Scientist: How does a small helical binder hold on to a surface where exposed tyrosines and aliphatic side chains lie among arginines and lysines? The target is a DUF4276 family protein from Acidobacteriota, possibly just one domain of it.

Target: MKVAILSESSADESAIRIILEALLGRETEGIASLPLRSRGWPSVIRVLPTVLKYLHYRTDAEALVVIVDSDDSTVHQSSHDEENGADMLCRLCQLRNVVSLETTRLRPVAGRSQIKVALGLAVPAIEAWYLCGSDPHVNEAAWARRLQQEQITYTRRTLKEDVYGTERPTIELEMKHATNAARQLINELSLLEQLFPNGFGSFARDVRDW

Starting minibinder: QDEDDLRDLLRSFRNQAKSFRRDAKNGRGHDHDAAADDDDDGDDDYDDSADLLRFLSAILADILRELARRQ

Computed backbone of the complex, before any changes:
Amino acid sequence: MKVAILSESSADESAIRIILEALLGRETEGIASLPLRSRGWPSVIRVLPTVLKYLHYRTDAEALVVIVDSDDSTVHQSSHDEENGADMLCRLCQLRNVVSLETTRLRPVAGRSQIKVALGLAVPAIEAWYLCGSDPHVNEAAWARRLQQEQITYTRRTLKEDVYGTERPTIELEMKHATNAARQLINELSLLEQLFPNGFGSFARDVRDW
Amino acid sequence: QDEDDLRDLLRSFRNQAKSFRRDAKNGRGHDHDAAADDDDDGDDDYDDSADLLRFLSAILADILRELARRQ
């Protein structure tokens, strides 16, 4: 299955592919001709319509995965999944809106089905997923309390230090720790979904519906 | 591939590239959350609009090459 992944770094893309393959129960391959580079939220949301068009018309991609960090934005909630419940302060809801609008504009290509999409929100950043199983205090509900000005035991900076040993890892160090964490996470997917039910859970449910 | 699809894609790229050139000139596309540098890895939150423009330009070149091949 040919799957394009849009995330914040090439290290995270590699980790997301490992997790994706475990969710699918089969191997995937990237799109060799895609000039796409990993980018942060401001760039991802701006470029996503163009990425969808390019994948659809100019590549043989079968699916697109988009995983973004929530940072200080609204944590996705199950109420956002209800009809008319979307919250445009939520990055996952914004991604869904862009994908929904853009896919209605894509014209059919002979011999191809519509590109499958899976969207995820890492709360507050993907390093929180990498710590699953080692620090249960790191979870979606905890970060939601921090956004309400409650004290919690971690920050985005401490997550990077806990995963990489530094808050400014080289790409090589980031790749090593991200892929090692992903290989452990495939044995803990139920726990990951329990701790991150809306951000990771939405991604997992989208893949399951492919 | 249908020529109309390619021209629509070309139009989309040109519109996006105009937006990125405007943002690169003004610095808005970088949107420095520079005031939030305590919890933030500046590299993760800061994308250069010039890099995005380079990405779109490569796609534009691919589309223009295909349109020219069909002539």
């Amino acid at each position: 299955m040919k799957v394009a992944i849009l995330s914040e770094s090439s290290a995270d893309e590699s980790a997301i592919r490992i997790i994706l393959e475990a969710l699918l129960g089969r191997e995937t391959e990237g799109i060799a001709s895609l000039p796409l580079r990993s980018r942060g939220w401001p760039s991802v949301i701006r470029v996503l319509p163009t990425v969808l068009k390019y994948l659809h018309y100019r590549t043989d991609a079968e699916a697109l995965v988009v995983i973004v960090d929530s940072d200080d934005s609204t944590v996705h909630q199950s109420s956002h999944d209800e009809e008319n419940g979307a919250d445009m302060l939520c990055r996952l809801c914004q991604l869904r809106n862009v994908v929904s609008l853009e896919t209605t504009r894509l014209r059919p290509v002979a011999g191809r089905s519509q590109i499958k999409v899976a969207l995820g929100l890492a709360v507050p950043a993907i390093e929180a997923w990498y710590l699953c199983g080692s620090d249960p205090h790191v979870n979606e509900a905890a970060w939601a309390r921090r956004l309400q000005q409650e004290q919690i035991t971690y920050t985005r900076r401490t997550l990077k230090e806990d995963v990489y040993g530094t808050e400014r890892p080289t790409i090589e160090l980031e790749m090593k720790h991200a892929t090692n964490a992903a290989r452990q996470l495939i044995n803990e997917l139920s726990l990951l979904e329990q701790l991150f039910p809306n951000g990771f859970g939405s991604f997992a449910r989208d893949v399951r519906d492919w | 591939q249908d020529e109309d699809d390619l021209r629509d894609l070309l139009r989309s790229f040109r519109n996006q590239a105009k937006s990125f050139r405007r943002d690169a000139k003004n610095g808005r596309g970088h949107d420095h959350d520079a005031a939030a540098d305590d919890d933030d890895d500046g590299d993760d939150d800061y994308d250069d609009s010039a890099d995005l423009l380079r990405f779109l330009s490569a796609i534009l070149a691919d589309i223009l090459r295909e349109l020219a091949r069909r002539q």

Colleague: It has to cover the nonpolar patches while accommodating the positive charges around them. All structures and outcomes here are computed, not measured. Each round modifies the template, meaning the best design so far, and is compared with it.

Scientist: What does Q1S + D39S do?

Colleague: The calculation shows no real difference, so the template stays. Both are binder loop positions: Q1 has no steady partner, and D39 rests against target R156. The variant's placement is too uncertain to describe new contacts.

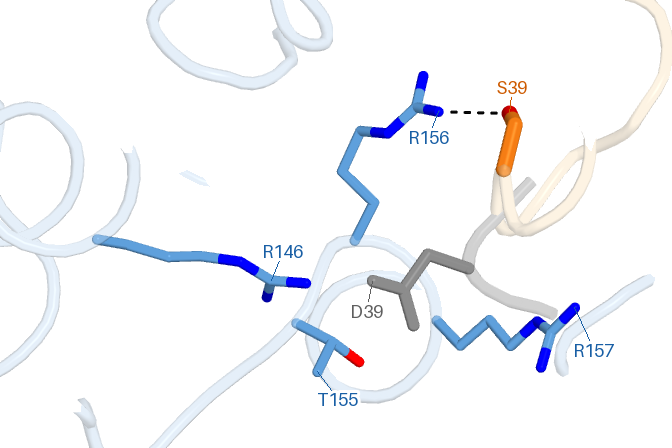
D39S near target R146, T155, R156 and R157, with the old side chain gray, the new one orange and target residues blue. Here and below, any dashes link polar atoms that lie close in one sampled model; the text goes by what most predictions agree on, which may be fewer bonds.

Scientist: And E66D?

Colleague: The predicted effect is neutral, and it isn't kept. On the binder's second helix, E66 lies against target R58. The shorter aspartate forms a salt bridge with that arginine, without evident benefit.

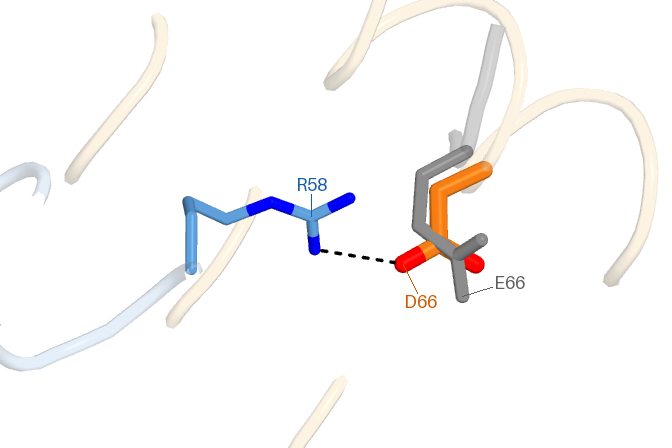
E66D beside target R58.

Scientist: What about E66R?

Colleague: That is a predicted loss. An arginine replaces the acid next to target R58, so repulsion is a plausible cause, though no reliable binding arrangement emerges to confirm it.

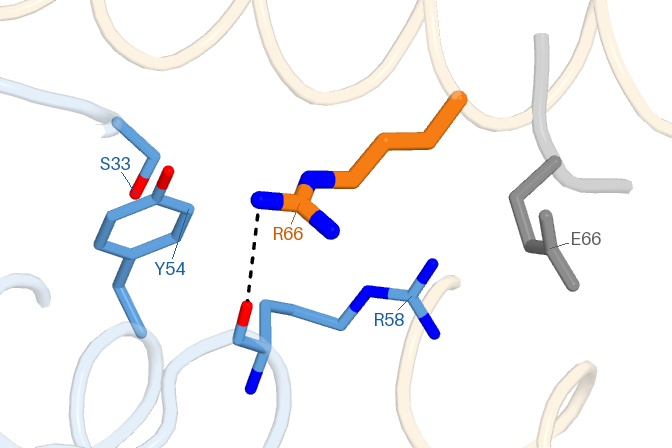
E66R with target S33, Y54 and R58.

Scientist: How does Q1G + D37V + R54A + E66D fare?

Colleague: The prediction is essentially level, leaving the template as it is. Binder positions 1 and 37 have no steady partners before or after. On the second helix, alanine removes a positive charge near target R37, and D66 bridges to target R58. Both look sensible, yet the combination brings no advantage.

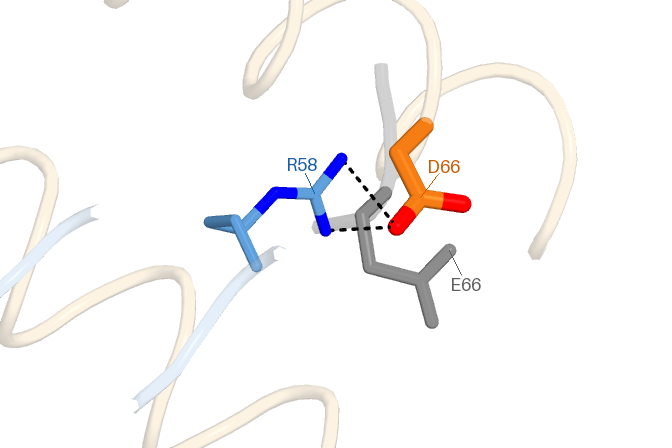
E66D and target R58.

Scientist: What comes of D4E + D5N + Q16L + F20V?

Colleague: A large predicted gain, and this becomes the template. All four sit on the first helix. E4 reaches target R107 for a salt bridge, where D4 only grazed it. N5 gives up D5's bridge to R107 but lies against it and target Y57, and hydrogen-bonds to the target's P108 backbone.

Q16 had a hydrogen bond to the backbone of target R46; L16 instead nestles against R46, V47 and T50, plausibly burying more nonpolar surface. V20 only brushes R46, which F20 leaned on. No single change can be credited.

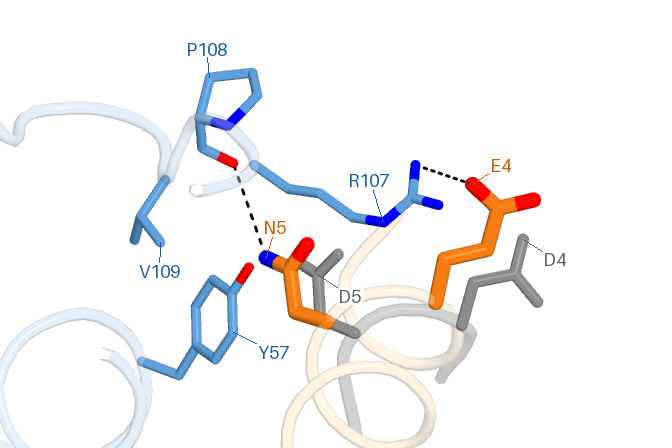
D5N and D4E with target Y57, R107, P108 and V109.

Scientist: And L16N + D62Q?

Colleague: The pair is strongly disfavored by the calculation. It removes the leucine against target R46, V47 and T50, along with the second helix's acid that bridges to target R58. Either could matter, and the variant can't be placed with confidence.

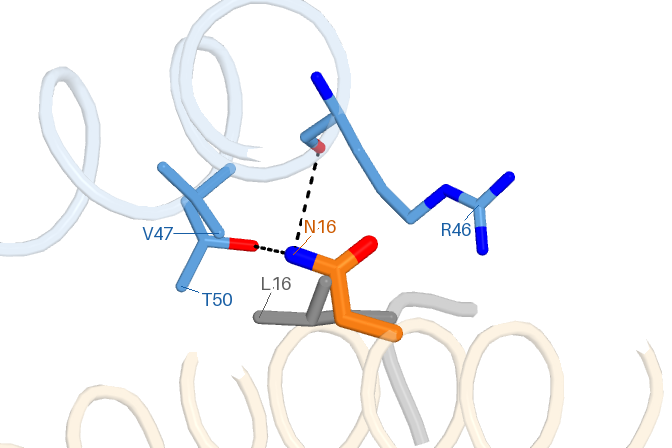
L16N with target R46, V47 and T50.

Scientist: What happens with I59A?

Colleague: The predicted effect is negative. I59, on the second helix, sits against target Y54, which alanine scarcely reaches. Binder F13 picks up contact with that tyrosine, but apparently doesn't make up for the missing bulk.

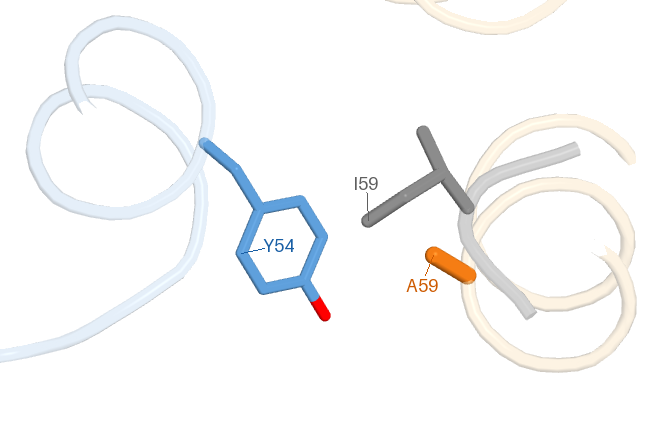
I59A beside target Y54.

Scientist: How about F55Q?

Colleague: It gives a predicted gain and is carried forward. F55, also on the second helix, touches target L34, L36, V47, T50 and V51. Glutamine keeps L36 and hydrogen-bonds to the backbone of target R37. The binder shifts, bringing its F13 against target T50 and Y54. I infer that the polar bond and the reseating outweigh the lost aromatic contacts.

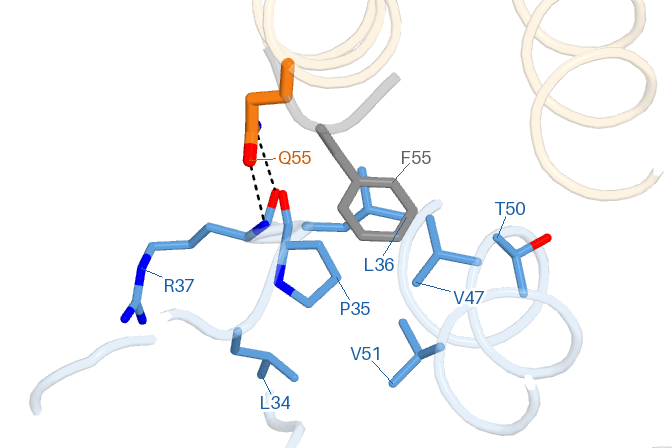
F55Q with target L34, P35, L36, R37, V47, T50 and V51.

Scientist: What does N5I + E66W give?

Colleague: A large predicted loss. Isoleucine still meets target Y57 but loses the asparagine's contact and hydrogen bond with R107, and binder D8 lets go of Y57. Tryptophan lies against target R58, which E66 by now only skims. The disturbed polar network may be responsible, but neither change is isolated.

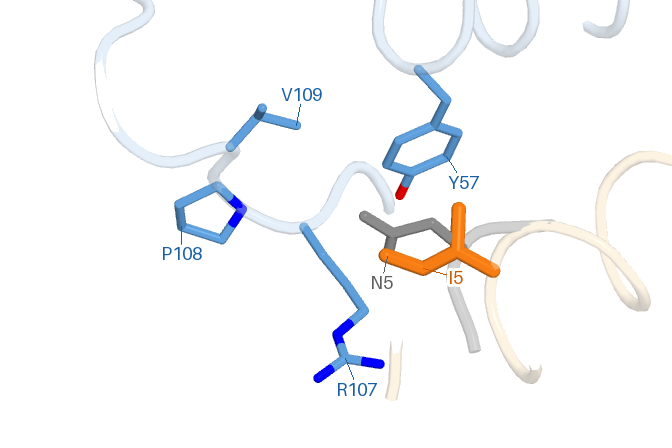
N5I with target Y57, R107, P108 and V109.

Scientist: And N5D + D23E + D39S + D48A?

Colleague: The predicted effect is strongly negative. D5 bridges to target R107, and E23, on the first helix, preserves the bridge to R46. However, S39 loses a salt bridge to target R146, and A48, on the second helix, loses one to R39. The binder moves, and its D8 and L9 leave Y57. The new charge pair evidently doesn't compensate.

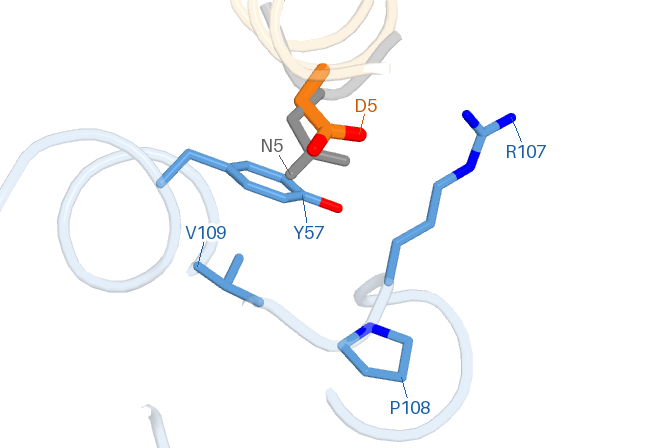
N5D with target Y57, R107, P108 and V109.

Scientist: What about N5K + E66N?

Colleague: Here the predicted loss is large. Lysine touches target Y57 and V109 and bonds to the P108 backbone, but gives up R107, perhaps through repulsion. N66, like E66, hardly reaches target R58. Binder L6 and L9 also lose contact with R58 and Y57, respectively.

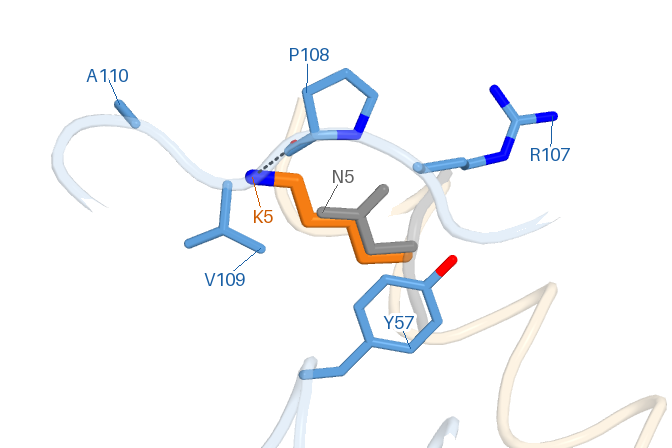
N5K with target Y57, R107, P108, V109 and A110.

Scientist: How does S49N + E66D turn out?

Colleague: It is favored by the calculation, and both changes enter the template. On the second helix, S49 has no steady partner, whereas N49 hydrogen-bonds to target R46. D66 bridges to target R58, and binder D48 gains a hydrogen bond to target S43. E66D alone was neutral earlier, which hints at N49, but that was a different template.

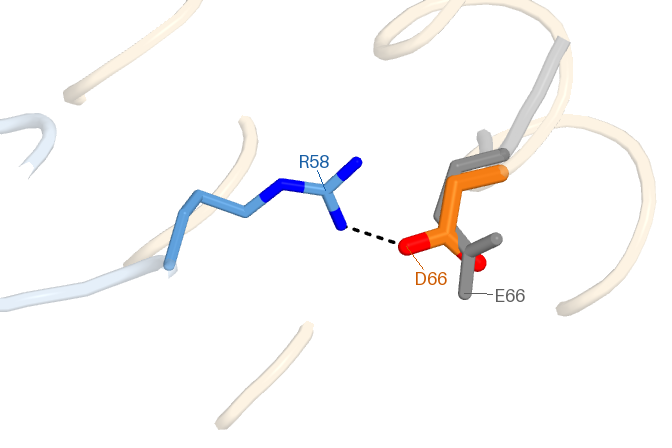
E66D next to target R58.

Scientist: And A35G + I63L?

Colleague: The prediction hardly moves, so neither is kept. Position 35, on the first helix, has no steady target contact either way. On the second, L63 reaches target R58 as I63 did not, but binder L6 loses that contact, possibly an even trade.

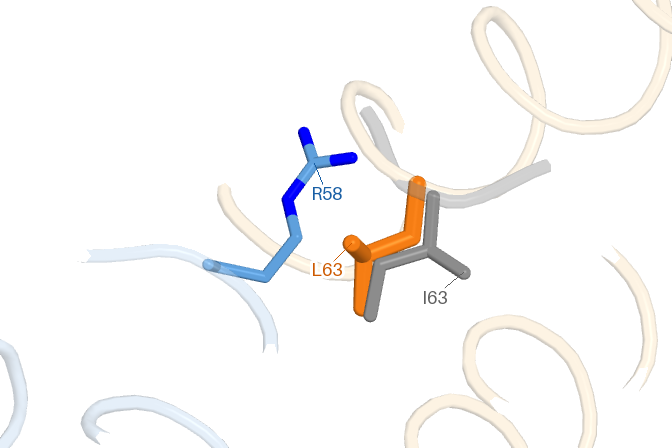
I63L beside target R58.

Scientist: What is the effect of E4K + F13L + D39N + L52Y?

Colleague: The calculation disfavors it. K4 puts a positive charge beside target R107, and L13 keeps T50 but loses the phenylalanine's contact with Y54. Position 39 lacks a steady partner either way. On the second helix, L52 rested on target R39, while Y52 only grazes R37 and V47. The binder shifts and its D51 loses a bridge to R39, so several causes are possible.

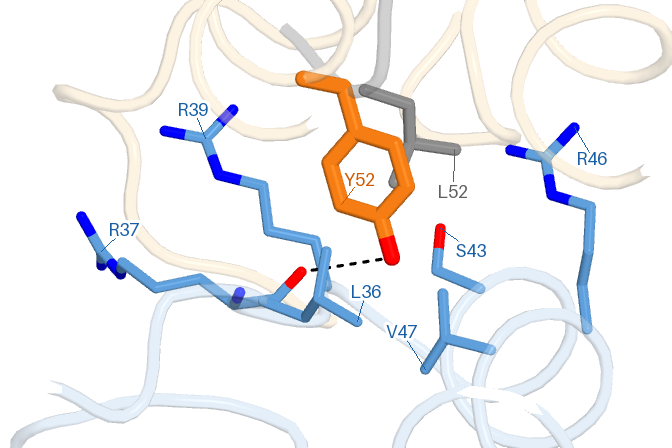
L52Y with target L36, R37, R39, S43, R46 and V47.

Scientist: What about N5E + F13L + G42D + L52T?

Colleague: That brings a large predicted loss. E5 keeps target Y57 but loses R107 despite their opposite charges, and L13 again misses Y54. In the loop, G42 brushed target R168, while D42 finds no steady partner. T52 leaves target R39 for R46 and a hydrogen bond to S43, and binder D48's bridge to R39 disappears. The blame can't be apportioned.

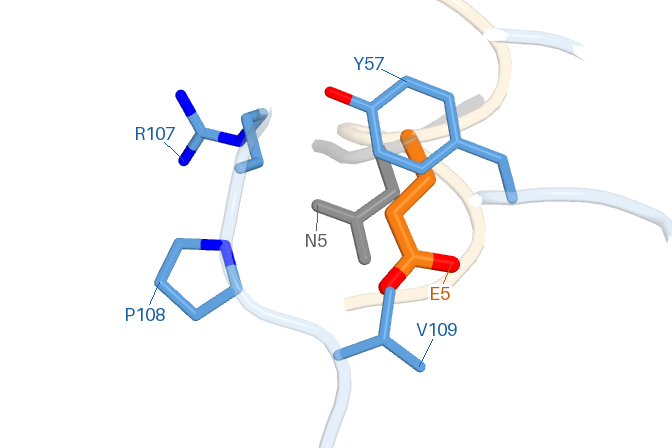
N5E with target Y57, R107, P108 and V109.

Scientist: And D48A + I59M?

Colleague: The predicted effect is negative. Methionine extends I59's present contact with target P35 to L36 and Y54. Alanine, however, forfeits the bridge to target R39 and the hydrogen bond to S43, while binder D51 and L52 also release R39. Losing that cluster may outweigh the added nonpolar contact.

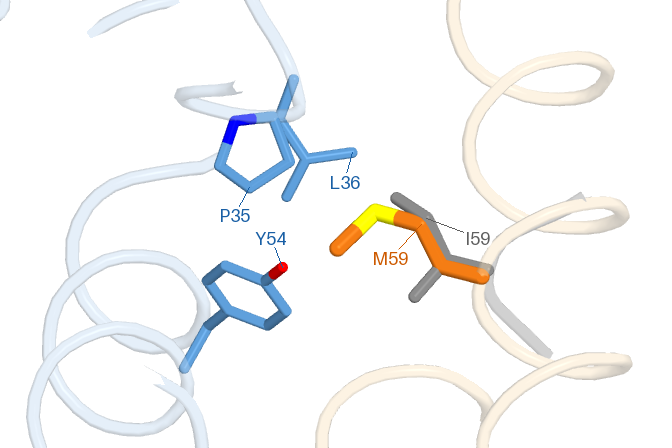
I59M with target P35, L36 and Y54.

Scientist: Which design is best overall?

Colleague: The one carrying D4E + D5N + Q16L + F20V + S49N + F55Q + E66D. It shows a large predicted gain over the start, with a confidently modelled interface.

Final design: QDEENLRDLLRSFRNLAKSVRRDAKNGRGHDHDAAADDDDDGDDDYDDNADLLRQLSAILADILRDLARRQ

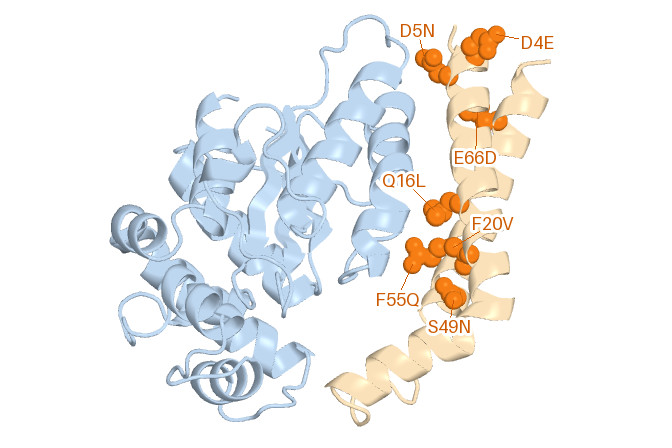
The final complex, with the target pale blue, the binder pale orange and side chains differing from the start as orange spheres.

Scientist: So what does this target want from a binder?

Colleague: The predictions favor a nonpolar strip with polar edges. Binder L9, F13 and L16 cover the target helix from R46 to R58, while L56 and I59 meet its loop at L36 and P35. Position 55 does better with glutamine, which can bond to that loop's backbone, than with phenylalanine.

Around this strip, the favored design places acids at target bases: D8 at K53, D23 at R46, D48 and D51 at R39, and D66 at R58. E4 and N5 lie by target R107, and N49 bonds to R46. Every variant replacing N5 or D48 fares worse, though always alongside other changes.

The predictions argue against facing the target's arginines with positive charges, cutting position 59 down to alanine and, less certainly, shrinking F13 or making L16 polar. An added salt bridge or extra contact is not enough by itself to bring a predicted gain.